Student: The target is a DUF177 domain-containing protein from Campylobacterales.

Target sequence: MKIEFRKITPNPTPFLLEREGYRCEGSFRKLSQKVVEITFHLSAESRLQCDRCASEYEHVIDEDMTLQVADGRFEGEDLDVIEFFDHVVDFDAIAVSEIETVRSDYHLCPACKENQGE

Starting binder: DKKEKKKIILESLLKSIKRLIEKYLSFFLYFAKGRGDEKSEKKFRNFASLFARELRKIIKKKIDKLFN

Folding the sequences together gives this model.
């Protein structure tokens, strides 16, 4: 789902993304001429491989988040503002990016996690 | 004990960075090989912004664990 920055208003607009692999539900609103705030709940499941025992397991992603996106280069001090250079907000790219952050992290299966700190 | 914790955190950080790089390797190779037009440049800049934020989040999480 892509929405042009110029079409976004200061009034919160609800959105729902349902995809094979993830679901995002939340709202977005314009904070300034070039900045949009997005608040949403991300639901996803990802099959991961345990970094200790190599067992495959299902990891549940179930997180609330608030983030900012900018139309072009963001000149402020917040380094975590996502920049889009084609004048649209790509909500699928944001969701996939959050999932990839989780998938890229170091993970232990439930059994190895229980043995952590022995 | 602190040395064992730091080693575990460092190993997990290196693995996380490696996975992130491997995921986006095809985009890096595409940009390095191609002579992108303006549309391709904008796609790469969008990707770079997302990648930079992902990397910062992973690094910050590990740094917080070191000092927590």
């Amino acid at each position: 789902m892509k929405i042009e920055f110029r079409k976004i208003t200061p009034n919160p607009t609800p959105f729902l993304l349902e995809r094979e692999g993830y679901r995002c539900e939340g709202s977005f609103r314009k904070l300034s001429q070039k900045v949009v705030e997005i608040t949403f709940h991300l639901s996803a499941e990802s099959r991961l491989q345990c970094d200790r025992c190599a067992s495959e397991y299902e990891h549940v992603i179930d997180e609330d988040m608030t983030l900012q996106v900018a139309d072009g280069r963001f000149e402020g001090e917040d380094l975590d503002v996502i920049e889009f250079f084609d004048h649209v907000v790509d909500f699928d790219a944001i969701a996939v990016s959050e999932i990839e952050t989780v998938r890229s992290d170091y993970h232990l299966c439930p059994a190895c996690k229980e043995n952590q700190g022995e | 004990d602190k040395k064992e914790k730091k080693k575990i955190i460092l190993e997990s950080l290196l693995k996380s960075i490696k996975r992130l790089i491997e995921k986006y390797l095809s985009f890096f190779l595409y940009f390095a090989k191609g002579r992108g037009d303006e549309k391709s440049e904008k796609k790469f800049r969008n990707f770079a912004s997302l990648f930079a934020r992902e990397l910062r989040k992973i690094i910050k999480k590990k740094i917080d664990k070191l000092f927590n």

All the structures and outcomes here are predicted by a model, and none has been checked by experiment.

What happens with E to Q at position 54 and R to T at position 56 of the binder?

Tutor: Predicted binding is about unchanged, so the starting design stays the parent, the one we edit. In the binder's second helix, Q54 loses the glutamate's hydrogen bond to target S97. T56 still touches target L79, but lacks arginine's hydrogen bond to that residue's backbone and its salt bridge with D80. The binder also shifts on the target.

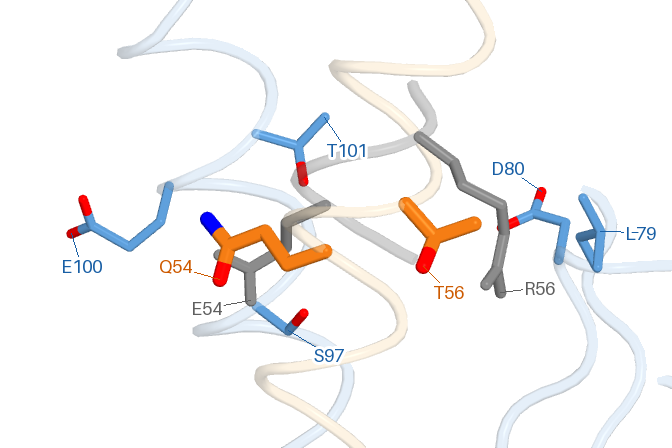
E to Q at position 54 and R to T at position 56 near target L79, D80 and S97, with old side chains gray, new ones orange and target residues blue. Only one of the repeated predictions is pictured each time, with dashes for its possible hydrogen bonds; the text goes by what most predictions agree on, which may be fewer bonds.

Student: What about S to L at position 49 and R to K at position 56?

Tutor: This design ranks far lower. In the parent, S49 hydrogen-bonds to the backbone of target E83, which a leucine side chain cannot do. The edited binder cannot be placed reliably, so its contacts are unknown and either edit could be responsible.

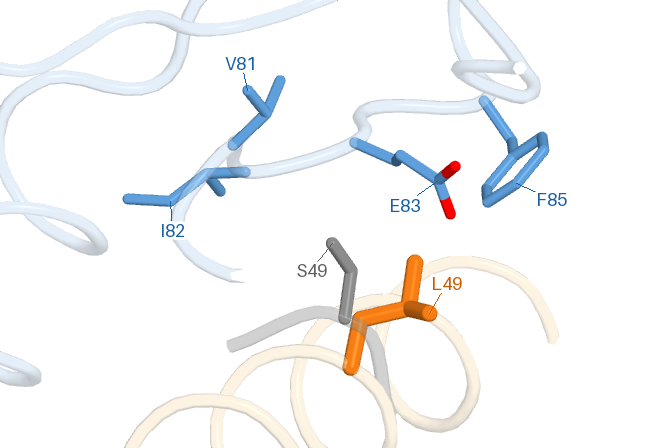
S to L at position 49, beside target I82, E83 and F85.

Student: And K to Y at position 61?

Tutor: Predicted binding is essentially unchanged, and the parent stays. Binder K61 forms a salt bridge with target D105, whereas tyrosine only grazes it, suggesting that this charge pair matters little.

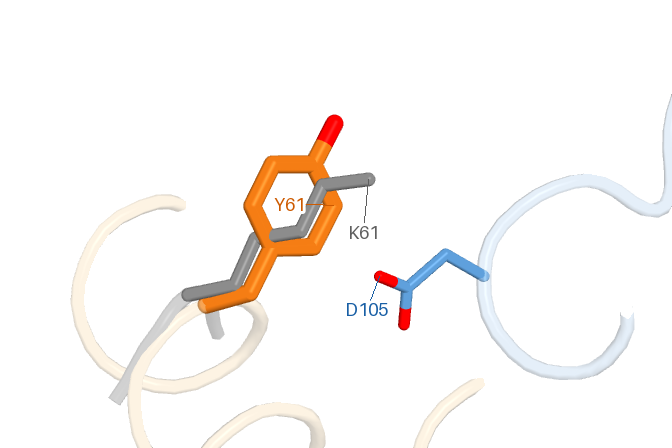
K to Y at position 61, beside target D105.

Student: What does E to Q at position 54 do alone?

Tutor: It is predicted to boost binding, and this design becomes the parent. Q54 keeps the hydrogen bond to target S97, while binder R53 and I58 gain contacts with target L67 and T101, respectively. A neutral amide probably suits this acidic target helix better than another negative charge. The comparison also suggests that threonine at position 56 cancels this benefit in the first design.

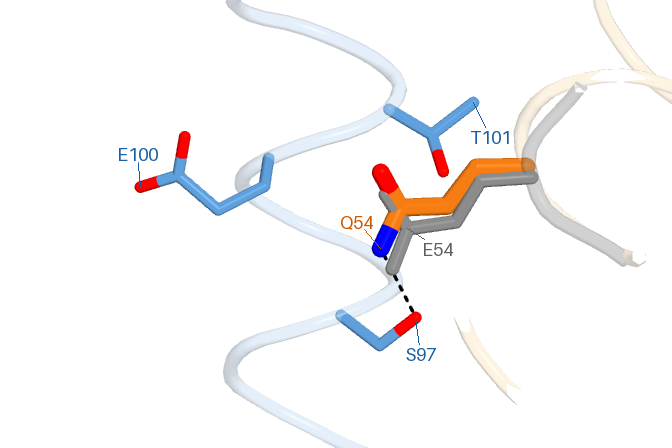
E to Q at position 54, with target S97, E100 and T101.

Student: How about S to K at position 16 and L to S at position 20?

Tutor: Predicted binding is reduced. In the parent's first helix, S16 hydrogen-bonds to target D105 and the backbone on either side of it, while L20 rests against target S104. Lysine may be too long and serine too small to replace them, but the new complex is too uncertain to tell.

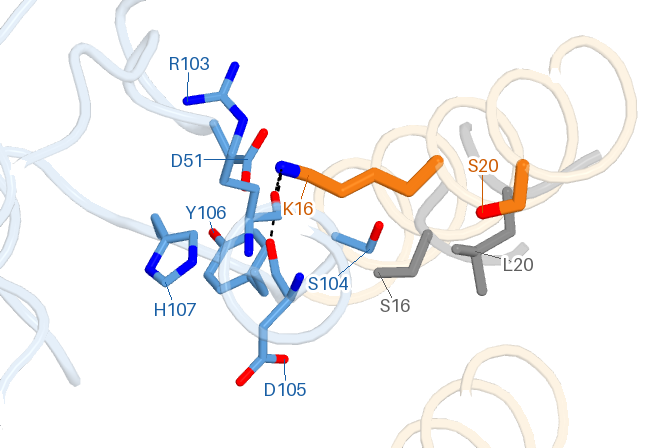
S to K at position 16 and L to S at position 20, near target S104, D105 and Y106.

Student: What of R to I at position 45 with N to Y at position 46?

Tutor: The pair is predicted to weaken binding. I45 and Y46 retain contact with target F85 and F84, respectively, but asparagine's hydrogen bonds to target D86 and the F85 backbone disappear. Binder S49 also loses its hold on target E83. A bulky ring may disrupt this polar fit, though neither edit is isolated.

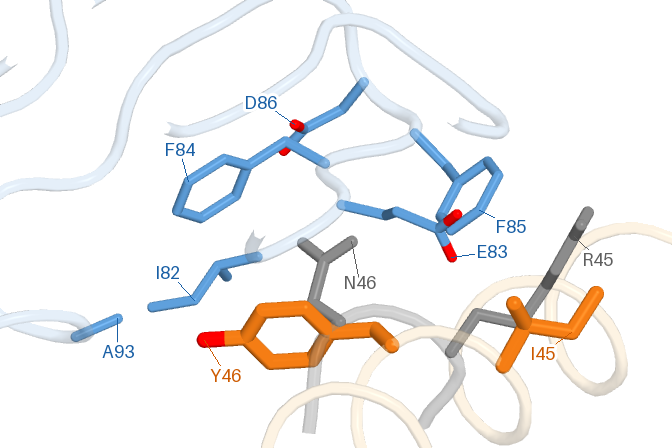
R to I at position 45 and N to Y at position 46, near target F84, F85 and D86.

Student: And S to T at position 12 with R to Q at position 53?

Tutor: The design ranks about level with the parent and is not kept. T12 touches target Y106 as serine does. Q53 stays against target I82 but gives up arginine's links to L67, D80 and E98, while binder Q54 picks up target T101. Arginine's interactions here appear replaceable.

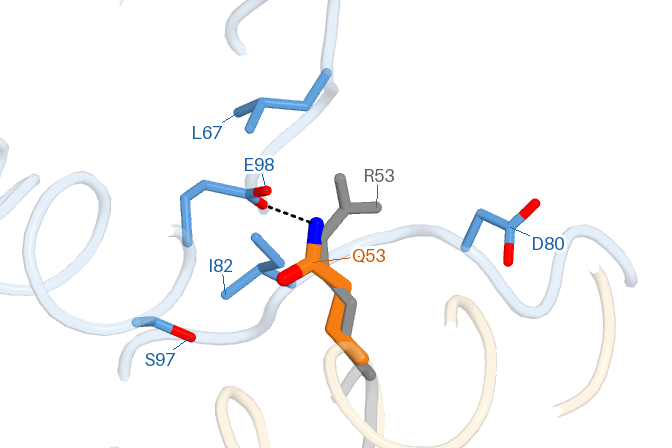
R to Q at position 53, among target L67, D80, I82 and E98.

Student: What follows from R to Q at position 19 and S to G at position 49?

Tutor: They are predicted to diminish binding. Binder R19 forms a salt bridge with target D51 and a hydrogen bond to the D105 backbone, while binder S49 holds target E83. Neither replacement keeps a stable contact, so both helices lose an attachment, and either loss could matter.

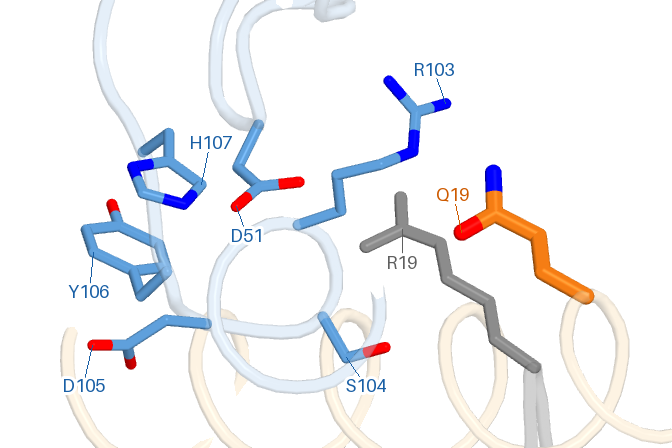
R to Q at position 19, near target D51, S104 and D105.

Student: How do R to Y at position 19 and R to I at position 45 fare?

Tutor: The design ranks lower. Y19 hydrogen-bonds to target E100 and R103, but the salt bridge with D51 is gone. I45 still lies against target F85. The new bonds may not make up for the lost charge pair, although the isoleucine could also contribute.

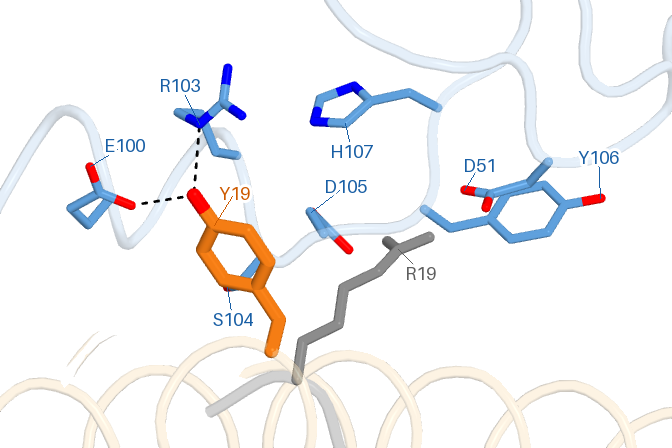
R to Y at position 19, with target D51, E100 and R103.

Student: What about R to M at both positions 45 and 56?

Tutor: Predicted binding is reduced. M45 keeps contact with target F85, and M56 lies against target L79 and D80. Methionine can mimic arginine's long stem but not its charged tip, so losing the D80 salt bridge and L79 backbone bond is a plausible cause.

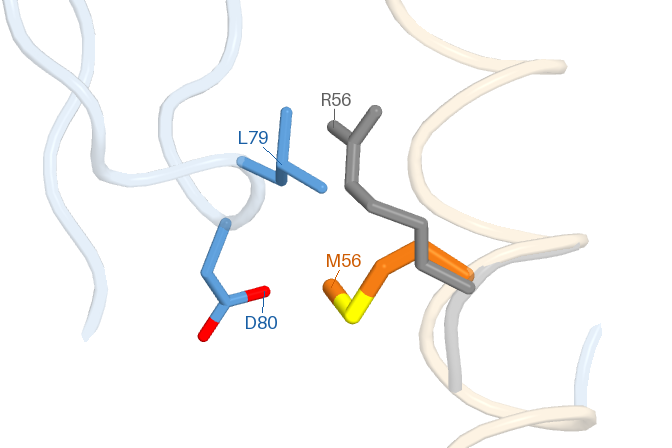
R to M at position 56, beside target L79 and D80.

Student: And F to Y at position 47 with K to Y at position 62?

Tutor: These are predicted to strengthen binding, and both pass into the parent. Y62 trades lysine's salt bridge with target D105 for a hydrogen bond and close packing, and binder Q54 gains a hydrogen bond to target E98. Position 47 has no lasting target contact before or after, making Y62 the likelier contributor, though an indirect effect is possible.

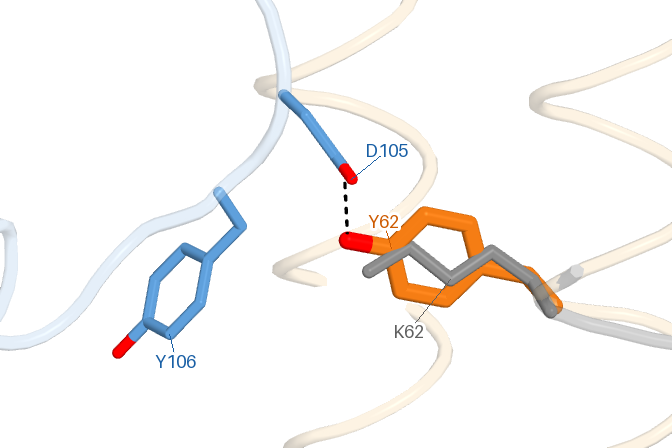
K to Y at position 62, near target D105 and Y106.

Student: What happens with S to V at position 40 and R to Y at position 53?

Tutor: The design ranks higher and becomes the parent. Y53 lies against target D80 and I82, without arginine's salt bridge to E98 or its bond to the D80 backbone. Binder K60 gains a salt bridge with target D80. The ring may suit the nonpolar surface of target I82, but V40 could help too, although it makes no stable target contact, just like the serine.

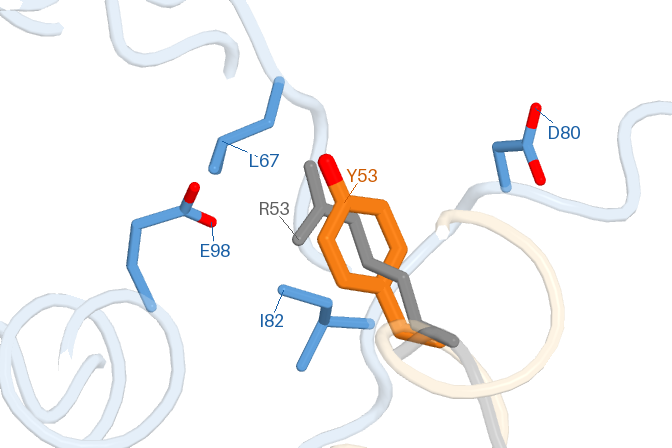
R to Y at position 53, among target L67, D80, I82 and E98.

Student: How about R to L at position 19 and R to V at position 56?

Tutor: Predicted binding is sharply reduced. L19 keeps only the contact with target S104, and V56 hardly reaches target D80. Both arginines' salt bridges and backbone hydrogen bonds vanish. Shorter, nonpolar side chains seem poorly matched to these acidic loops.

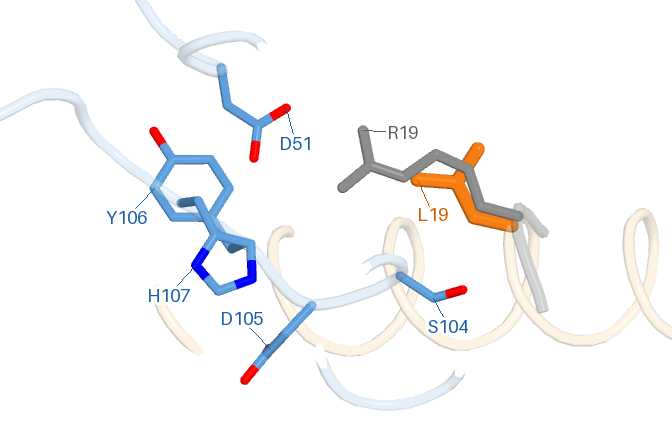
R to L at position 19, near target D51, S104 and D105.

Student: And L to R at position 20 with N to S at position 46?

Tutor: This ranks lower. R20 keeps leucine's contacts and adds hydrogen bonds to target S97 and T101. S46 preserves the bond to the target F85 backbone but loses the one to D86. Elsewhere, binder K15 loses its salt bridge with target D51, and binder K43 approaches the like-charged target K2. These costs may outweigh the added bonds.

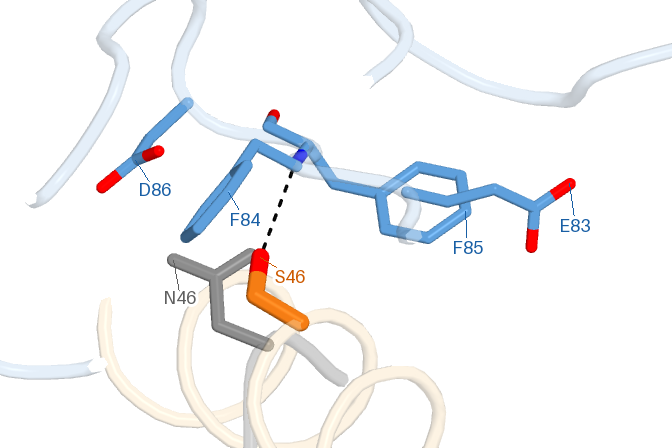
N to S at position 46, beside target F84, F85 and D86.

Student: What does Y to N at position 62 do?

Tutor: It is predicted to weaken binding. Tyrosine presses against target D105 and hydrogen-bonds to it, whereas the shorter asparagine scarcely reaches it. This single edit shows that position 62 matters in the predictions, and suggests that polarity without reach is not enough.

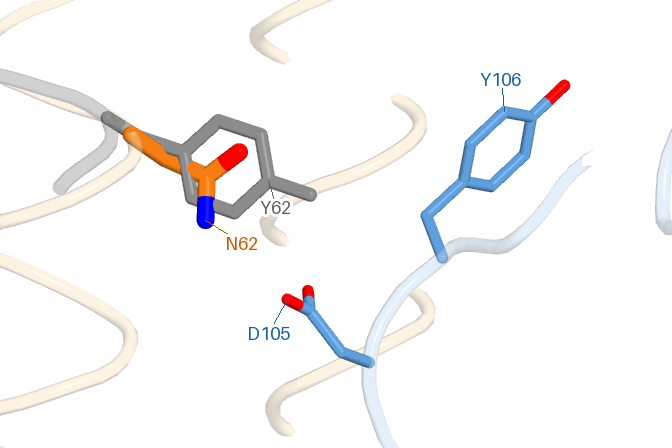
Y to N at position 62, near target D105 and Y106.

Student: What about L to Y at position 20 and S to V at position 49?

Tutor: They are predicted to diminish binding greatly. Y20 touches target T101 and S104, as leucine does. V49 sits against target I82 and E83 but cannot make serine's hydrogen bond to the backbone, and binder K42 loses target F85 and D86. Designs with leucine, glycine or valine at position 49 all rank lower, pointing to the hydroxyl, though each carries a second edit.

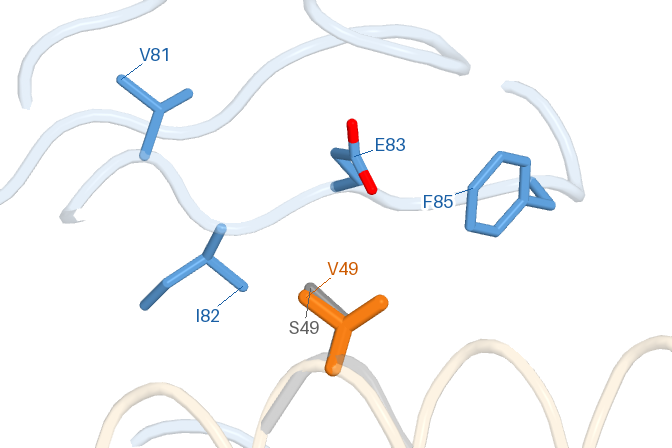
S to V at position 49, beside target I82, E83 and F85.

Student: How do I to R at position 8 and R to T at position 56 fare?

Tutor: Predicted binding is reduced. Neither residue at position 8 engages the target consistently. T56 touches target L79 but again lacks the backbone bond and the D80 salt bridge, which is the likelier explanation.

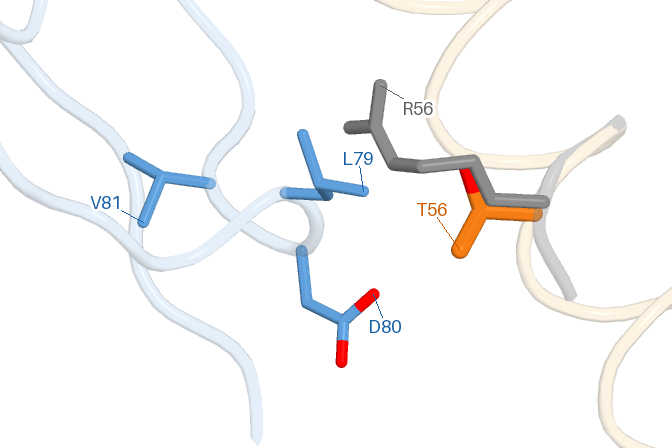
R to T at position 56, beside target L79, D80 and V81.

Student: And I to R at position 8 with S to E at position 12?

Tutor: Predicted binding is improved, and this becomes the parent. R8 still makes no lasting target contact, and E12 touches target Y106 just as serine does. Binder Y62 even loses its packing against target D105, though the hydrogen bond remains. The contacts do not explain the gain, and neither edit can take sole credit.

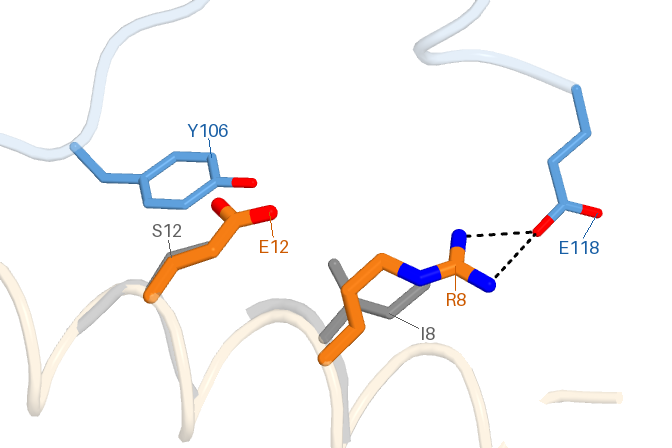
I to R at position 8 and S to E at position 12, with target Y106 and E118.

Student: What happens with S to R at position 16 and Q to S at position 54?

Tutor: The design ranks far lower. R16 gains a salt bridge with target D105 but loses serine's bond to the Y106 backbone, and binder K15 and R19 lose contacts nearby. S54 keeps hydrogen bonds to target S97 and T101, but not E98. Crowding at position 16, shorter reach at 54, or both may be responsible.

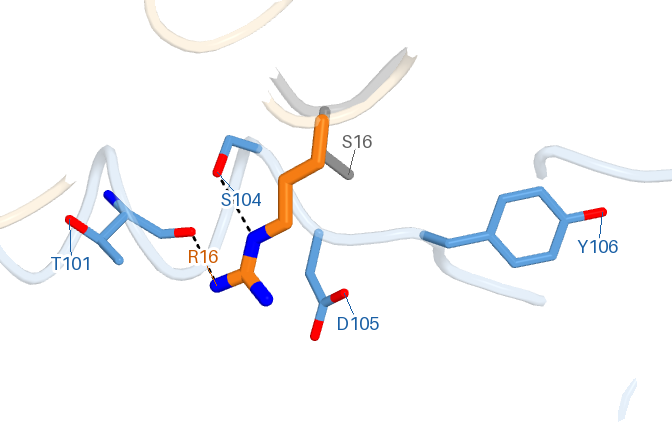
S to R at position 16, among target T101, S104, D105 and Y106.

Student: Which design is best overall?

Tutor: The current parent, which ranks far higher than the start. It carries I to R at position 8, S to E at 12, S to V at 40, F to Y at 47, R to Y at 53, E to Q at 54 and K to Y at 62.

Final sequence: DKKEKKKRILEELLKSIKRLIEKYLSFFLYFAKGRGDEKVEKKFRNYASLFAYQLRKIIKKYIDKLFN

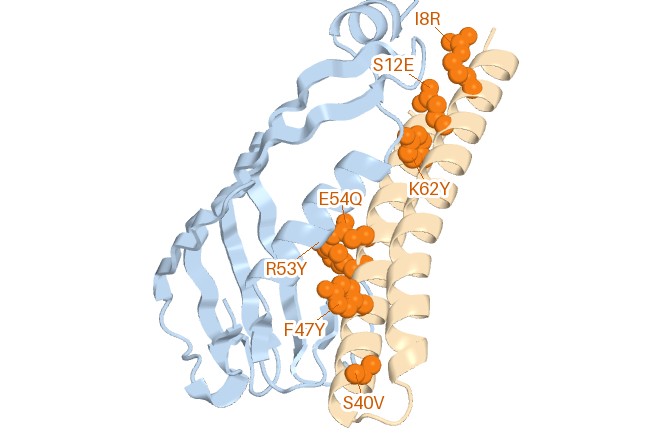
The whole final complex, with the target pale blue, the binder pale orange and side chains that differ from the start as orange spheres.

Student: So what does this target want from a binder?

Tutor: The predictions favor arginines at binder positions 19 and 56, pairing with target D51 and D80 and hydrogen-bonding to backbone. They also favor compact polar residues where the binder meets the target's backbone: S16 at target Y106, N46 at F85 and S49 at E83. These preferences are inferred from paired edits.

Single edits support neutral Q54 against the target helix bearing S97, E98 and T101, and Y62 reaching target D105. The confidently modelled final interface also has nonpolar packing, with binder L50 and Y53 around target I82, and binder L20 against target T101 and S104.

The predictions argue against replacing either arginine, enlarging S16, removing the hydroxyl at 49, swapping out N46 or shortening Y62. A new contact is no guarantee of better predicted binding, especially when it comes at the expense of these interactions.